The target is a DUF4145 domain-containing protein from Streptomyces.

Target sequence: MLIARSAQEAHLYMDLRACACGAAGFDRQHRLEERNGALVSVYEGVCPACGTTRVFEFTLSDDRPPEPPAFGGAEPSRVLDPGEFLWVADQVSTESGLRLLSAPLAEHRAIGAATAYAIAALEEVAKFLPEHADRVPEDRFTSRLGQEMYAKDPTRFTRQDITAALELKRRIAAGTRQFGTQQG

Starting nanobody, numbered sequentially along the chain: QVQLVESGGGSVQAGGSLRLSCAASGQTLSIAYMGWFRQAPGKEREGVAALEKYYGNTYYADSVKGRFTVSLDNAKNTVYLQMNSLKPEDTALYYCAALALEEDEDEEEPLKNYWGQGTQVTVSA

The two are predicted to dock like this:
């Protein structure tokens, strides 16, 4: 059974799971159900391309939900692997960079939120590092996307590179806050 | 302080290819992103392709995906735009741009943008 630490984690999980027909994304309705003393989040909708009903169910813990943009607390995700988190961090970061080069000041708040989301995703990758280990163990890459990310460049999942990536993203986030004041 | 120098523009017939180059100099280690933009007469400037320098991740506008390739030569601090299967609608002034983290007097590192002068690409039918 899928265990989600937050709504943000559940949504990312669903966004990364294409319909059997290949279409990405679907409009979904959310409800909470109580089952045997536990809360279950139910997301239901139809694929916009083929009309197939899609349903996802997540067990929620009794723990306090994390503050946005965090995906969860100190424990690593049980539904997403480190490669999936790195992939989304890369996508959001690269798109944000292009937008900053040409975007008007009105868009800078949205770009800042995207940068914070990318940092939160990188922080999730770091949670998969065992204490005293120099790299994320290969057995933590359980999804096709995550395994592809690992095979592309395993060094990105070392303690050194995760630390450097976080430092760089945090510098960029701070610099993004200053970007609008220097442009005008 | 980053300087960007573009080259490789010119005229070509539809279906042809061109390769643009953008050489970066100065404080190039501070560059976080590099990208290519274009502006046709009477139109707004638009992003064409971008590259995140540290990991080399790329992004392409839908109108050029599959036809254009952005790449980086780290040793030369040069980004390239390989443009294949060119169409008349690709005619534009092409600009190289960079975002760099530069320390200011307040010990912060604001992002600053730098633009090249542009290089003309003309694709005839």
């Amino acid at each position: 059974m899928l265990i989600a630490r937050s709504a943000q984690e559940a949504h990312l999980y669903m966004d990364l799971r294409a319909c059997a027909c290949g279409a990405a994304g679907f409009d979904r309705q959310h409800r909470l159900e109580e089952r045997n003393g536990a809360l279950v989040s139910v997301y239901e909708g139809v694929c916009p391309a083929c009309g197939t009903t899609r349903v996802f169910e997540f067990t929620l813990s009794d723990d306090r939900p994390p503050e946005p943009p965090a995906f969860g607390g100190a424990e690593p995700s049980r539904v997403l692997d480190p490669g999936e988190f790195l992939w989304v961090a890369d996508q959001v970061s690269t798109e944000s960079g292009l937008r900053l080069l040409s975007a008007p000041l009105a868009e800078h708040r949205a770009i800042g939120a995207a940068t914070a989301y990318a940092i939160a995703a990188l922080e999730e990758v770091a949670k998969f590092l065992p204490e005293h280990a120099d790299r994320v163990p290969e057995d933590r890459f359980t999804s096709r996307l995550g395994q592809e990310m690992y095979a592309k460049d395993p060094t990105r999942f070392t303690r050194q590179d995760i630390t450097a990536a976080l430092e760089l993203k945090r510098r960029i986030a701070a610099g993004t806050r200053q970007f609008g004041t220097q442009q005008g | 302080q980053v300087q960007l120098v573009e080259s490789g523009g010119g005229s070509v017939q539809a279906g042809g290819s061109l390769r643009l180059s953008c050489a970066a100099s100065g404080q190039t280690l501070s560059i976080a992103y590099m990208g290519w933009f274009r502006q046709a007469p009477g139109k707004e400037r638009e992003g064409v392709a971008a590259l995140e320098k540290y990991y080399g991740n790329t992004y392409y506008a839908d109108s050029v995906k599959g036809r254009f390739t952005v790449s980086l030569d780290n040793a030369k601090n040069t980004v390239y735009l390989q443009m294949n299967s060119l169409k008349p609608e690709d005619t534009a002034l092409y600009y190289c741009a960079a975002l760099a983290l530069e320390e200011d007097e307040d010990e912060e590192e604001p992002l600053k943008n730098y633009w090249g002068q542009g290089t003309q690409v003309t694709v005839s039918a």

All structures and outcomes here are computed predictions, with nothing measured in the laboratory.

## Step 1: Y55F/E109P

Q: How is predicted binding affected by Y55F/E109P?

A: Negatively. In CDR2, F55 keeps the tyrosine's contact with target A165 but trades target R156 for K169. In CDR3, proline cannot form the salt bridge E109 made with target R171, although binder E103 takes one up. Binder E108 also loses its hydrogen bond to target Q178. Either change could be responsible, and the starting design stays.

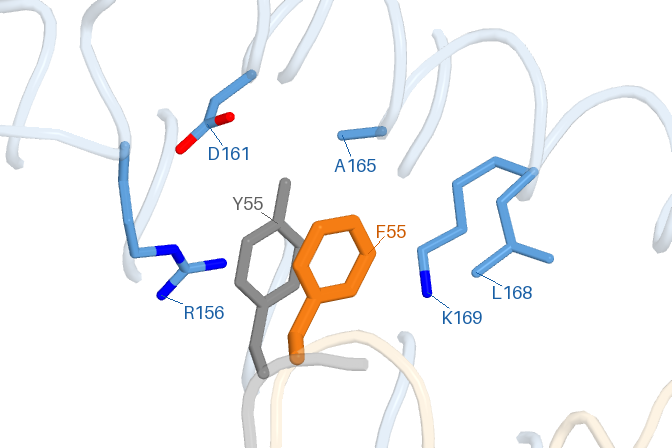
Y55F near target R156, A165 and K169, with the old side chain gray, the new one orange and target residues blue. Throughout, dashed lines are the polar contacts of just the one model drawn; the discussion ignores those that don't recur across predictions.

## Step 2: L99F

Q: What is the net effect on modelled binding of L99F?

A: A large loss. Binder L99, in CDR3, nestles against G97, L100, L101 and F179, a nonpolar patch on the target's helices. With phenylalanine there, the binder cannot be placed reliably. The ring is hydrophobic too, so the likely problem is its size or shape.

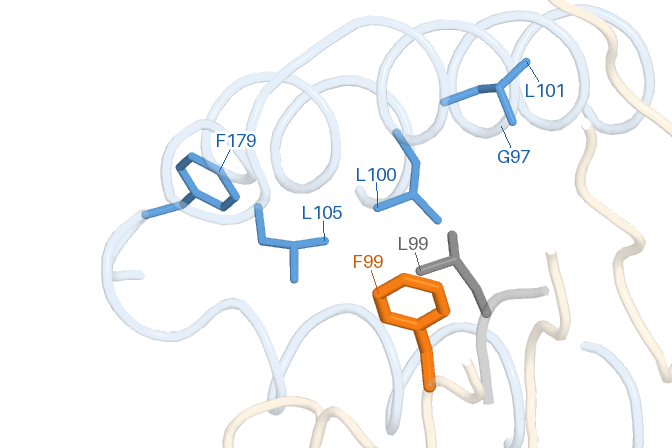
L99F beside target G97, L100, L101 and F179.

## Step 3: A32V

Q: Which way does predicted affinity move with A32V?

A: Upward. This CDR1 position rests against target I172 before and after, while its neighbor Y33 loses contact with that residue. Valine's two extra carbons plausibly fill the space beside the isoleucine better. A32V is carried forward.

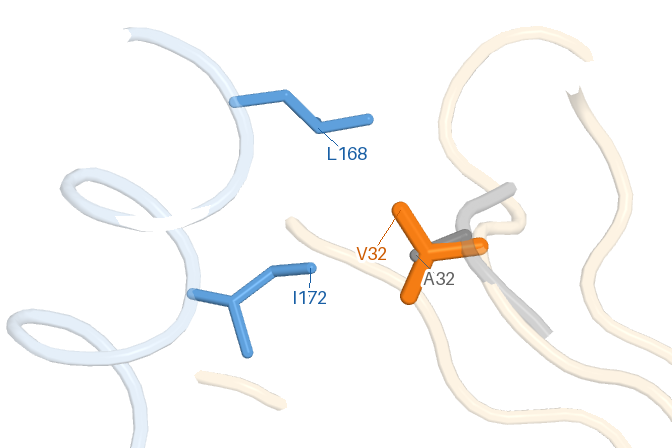
A32V next to target L168 and I172.

## Step 4: Y59R/L99I/L101Q/E108K

Q: True or false: Y59R/L99I/L101Q/E108K is predicted to outperform the best design so far.

A: False, it falls far short, with no dependable binding arrangement. Before the changes, binder Y59 in CDR2 covers target T94, E95 and L98. In CDR3, L99 meets the nonpolar patch, L101 lies against target R171 and I172, and E108 hydrogen-bonds to target Q178. Putting polar groups where side chains packed may be costly, as may isoleucine's different branching, but the effects cannot be separated.

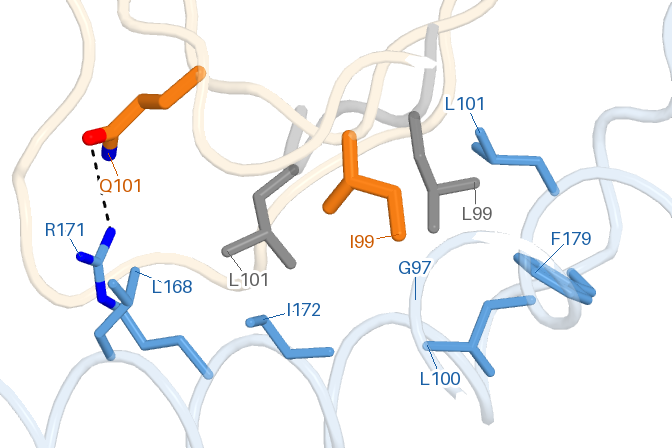
L99I and L101Q among target L100, L101, R171, I172 and F179.

## Step 5: N57T/L101S

Q: What impact does N57T/L101S have on computed binding strength?

A: It decreases sharply, and the position of the binder becomes uncertain. N57, in CDR2, had hydrogen-bonded to target D90. Binder L101 had lain against target R171 and I172, which a small polar serine would struggle to cover. Both variants with a polar residue at binder position 101 fare badly, though neither isolates it.

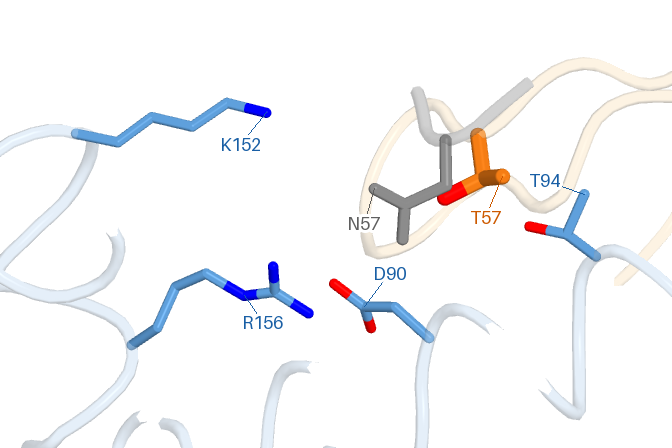
N57T near target D90, T94 and R156.

## Step 6: E108L/L111W

Q: Does E108L/L111W gain or lose predicted affinity relative to the best design so far?

A: It loses a great deal. In CDR3, L108 cannot keep the hydrogen bond to target Q178. W111 reaches target L100 and I172, but gives up the leucine's contact with target F179 and its backbone hydrogen bond to G175. Binder L99 also leaves target F179, and the bridge from binder E109 to target R171 breaks. The bulky tryptophan may be disturbing the loop's fit.

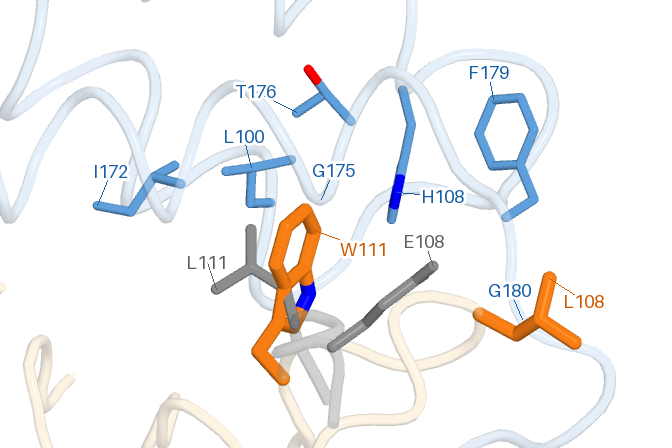
L111W and E108L with target L100, I172, G175, T176 and F179.

## Step 7: M34Y/Y55F/N57P/E108Y

Q: How does M34Y/Y55F/N57P/E108Y affect expected binding?

A: Positively. In the best design so far, Y55 touches only target R156, whereas F55 spreads across R156, D161, A164, A165 and L168. Losing the hydroxyl may help the ring settle on this partly nonpolar surface, although Y55F was also in the weaker variant of step 1.

P57 and Y108 stay against target D90 and Q178, respectively, without the former hydrogen bonds, and CDR1 position 34 remains marginal to the interface. Binder L111 loses its bond to target G175, so none of these three bonds seems essential. All four changes are kept, with the credit shared.

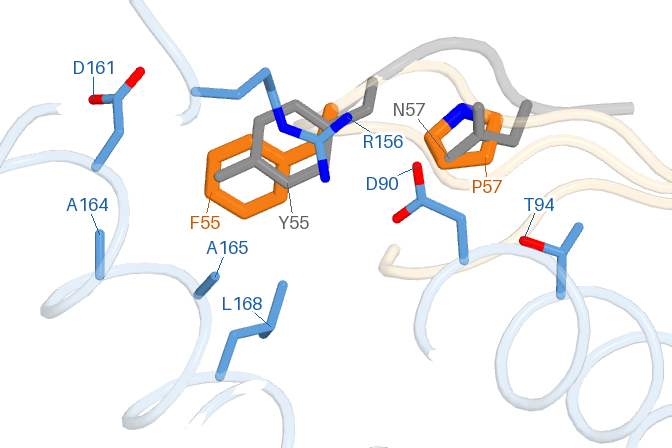
Y55F and N57P with target D90, R156, D161, A164, A165 and L168.

## Step 8: Y33R/A97I

Q: What is the net effect of Y33R/A97I on predicted binding?

A: A heavy loss, leaving no trustworthy model of the complex. Binder Y33, in CDR1, had hydrogen-bonded to the backbone of target S93 and lain against G97 and I172. A flexible, charged arginine is probably a poor substitute for that flat ring. In CDR3, A97 only grazed target L101, and isoleucine may not fit there.

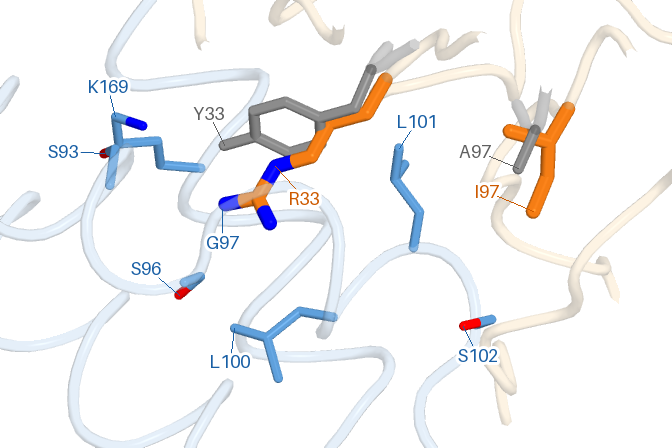
Y33R and A97I near target S93, G97, L101 and K169.

## Step 9: Y33W/A97R

Q: In which direction does Y33W/A97R move computed affinity?

A: Steeply downward, again without a reliable placement. Tryptophan is aromatic, but it is larger and lacks the hydroxyl that can reach the backbone of target S93. Arginine at binder position 97 brings bulk and charge close to target L101. Steps 8 and 9 alter the same two positions, so neither position can be singled out.

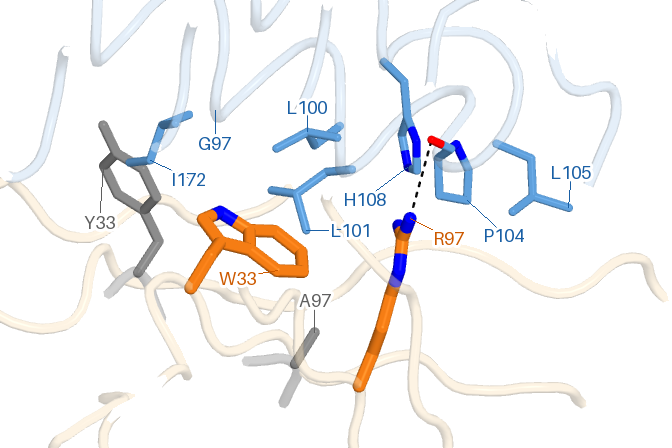
Y33W and A97R near target G97, L100, L101 and I172.

## Step 10: E52D/E109N

Q: True or false: E52D/E109N would beat the best design so far in predicted binding.

A: True. In CDR2, the shorter D52 keeps the salt bridge with target K169, and binder Y33 now hydrogen-bonds to that lysine as well. N109 gives up the bridge to target R171, but binder E103 lies against the arginine and pairs with its charge. Binder V32 gains target L168, while Y33 and L101 of the binder let go of target I172. Better pairing around the two basic residues may explain the gain. Both changes are carried forward.

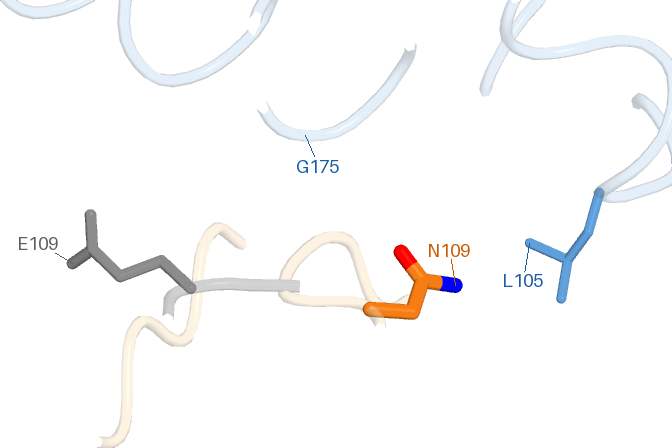
E109N near target L105 and G175, with the old binder overlaid on the new pose.

## Step 11: Y33R/L51K/D52N/F55L

Q: What does Y33R/L51K/D52N/F55L do to modelled binding strength?

A: It falls greatly, and no credible complex emerges. The changes remove both the tyrosine and the negative charge that held target K169, and add two positive charges that may repel it. Binder L51 had only brushed target T94, and F55 had rested on target A165. Their share in the loss is unknown.

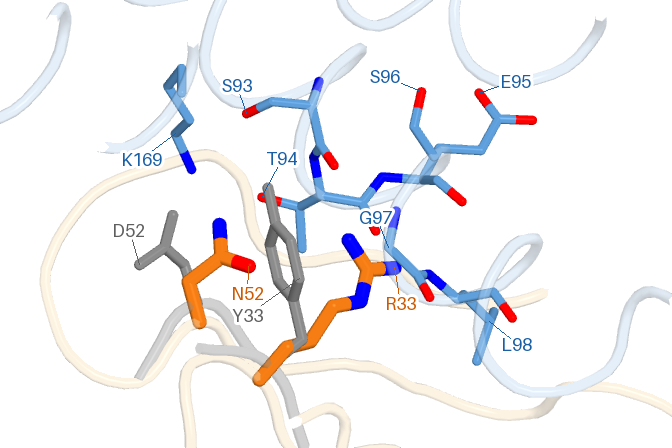
Y33R and D52N near target S93, G97 and K169, overlaid on the earlier design's pose.

## Step 12: Y54K/E103L/Y108E/N113S

Q: Is Y54K/E103L/Y108E/N113S expected to lose or gain affinity?

A: Neither, as it comes out about level. Binder Y54 had touched target L168, E103 had bridged to target R171, Y108 had rested on target F179, and N113 had hydrogen-bonded to the backbone of target L101. Their replacements make only faint contact, while binder F55 regains target R156. The contacts do not explain the tie, but it suggests these positions are forgiving. The changes are not kept.

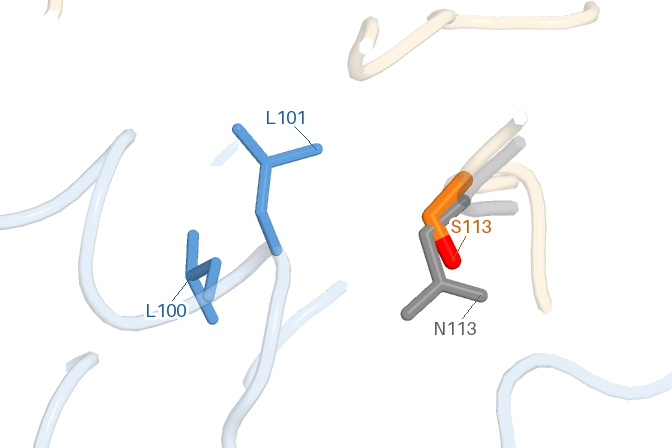
N113S beside target L100 and L101.

## Step 13: G35Y/E103L

Q: How is computed binding affected by G35Y/E103L?

A: Very negatively. Binder G35, in CDR1, sits just off target L98 and L101. Tyrosine contacts both and hydrogen-bonds to the backbone of target T94, but the binder shifts, and its Y33 loses target G97 and the bond to S93. L103 loses the bridge to target R171. Since E103L was tolerated alongside other changes in step 12, the new bulk at position 35 is the likelier cause.

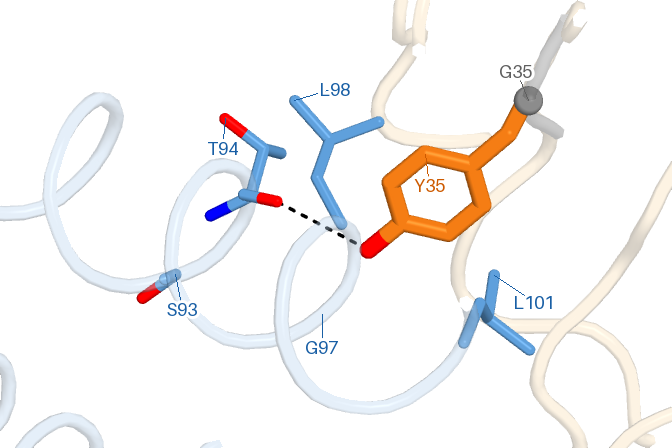
G35Y with target T94, G97, L98 and L101.

## Step 14: G35E

Q: What is the net predicted effect on binding of G35E?

A: A large loss. The glutamate hydrogen-bonds to target S102 and the backbone of target L101, but the binder moves. Its Y33 slides from target S93 and G97 over to L100 and L101. This single change suggests that the original fit leaves little room at position 35, and that new hydrogen bonds do not make up for the displacement.

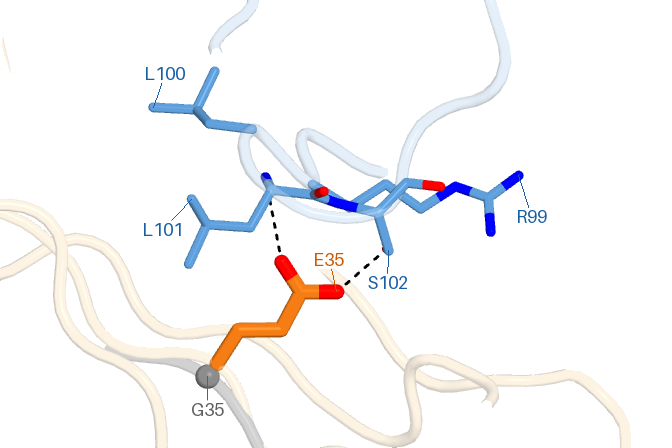
G35E near target L100, L101 and S102, with the old binder overlaid on the new pose.

## Step 15: G35S/L99R

Q: Which way does expected affinity go with G35S/L99R?

A: Far downward, with the binder's placement unresolved. Arginine puts a charge where binder L99 met target L100 and L101, and serine adds a polar side chain near target L98 and L101. Either could disrupt this hydrophobic contact, so serine's own effect remains unknown.

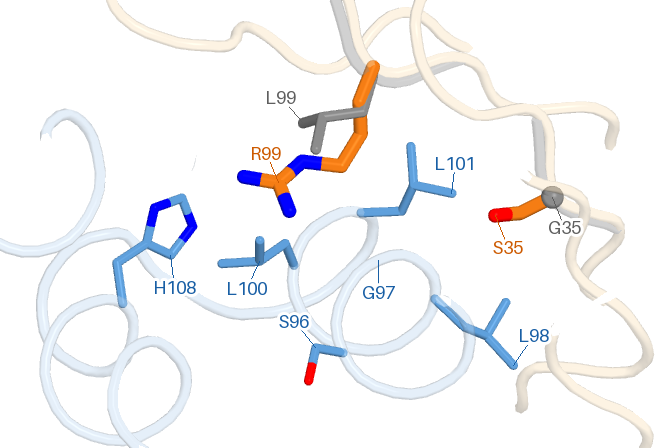
L99R and G35S near target L98, L100 and L101, overlaid on the earlier design's pose.

## What the predictions favor

The best design overall comes from step 10 and carries A32V/M34Y/E52D/Y55F/N57P/E108Y/E109N. Its complex is confidently modelled, and it is predicted to bind far better than the start.

Final sequence: QVQLVESGGGSVQAGGSLRLSCAASGQTLSIVYYGWFRQAPGKEREGVAALDKYFGPTYYADSVKGRFTVSLDNAKNTVYLQMNSLKPEDTALYYCAALALEEDEDEYNPLKNYWGQGTQVTVSA

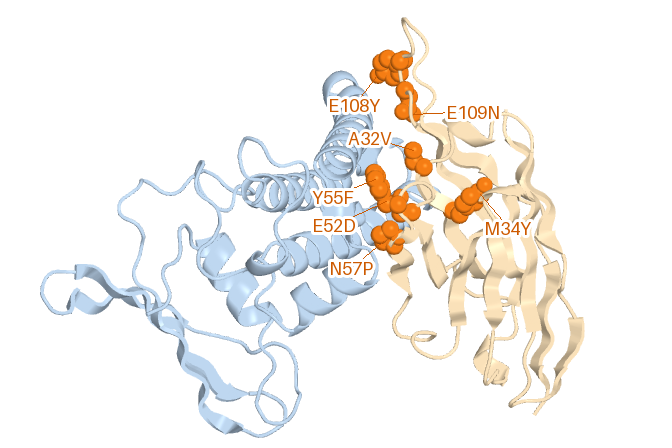
The final complex, with the target pale blue, the binder pale orange and side chains that differ from the start as orange spheres.

The predictions favor close, nonpolar packing on the target's helices. Target L98, L100 and L101 are covered by binder F37, A50, Y59, A97 and L99, with leucine preferred over phenylalanine at 99 and glycine leaving room at 35. Valine at binder position 32 suits target L168 and I172.

The favored polar contacts are binder Y33 bonding to target S93 and K169, and an acid at binder position 52 pairing with that lysine. Binder L101 against target R171, and L111 against target G175 and T176, look worth keeping, although they were only changed in combinations. Binder positions 54, 103, 108 and 113 appear more tolerant.

The predictions argue against bulk at binder positions 35 and 99 and, less certainly, at 97 and 111. They also disfavor charges facing the target's leucines, positive charge near its K169, and new contacts that pull binder Y33 from its place.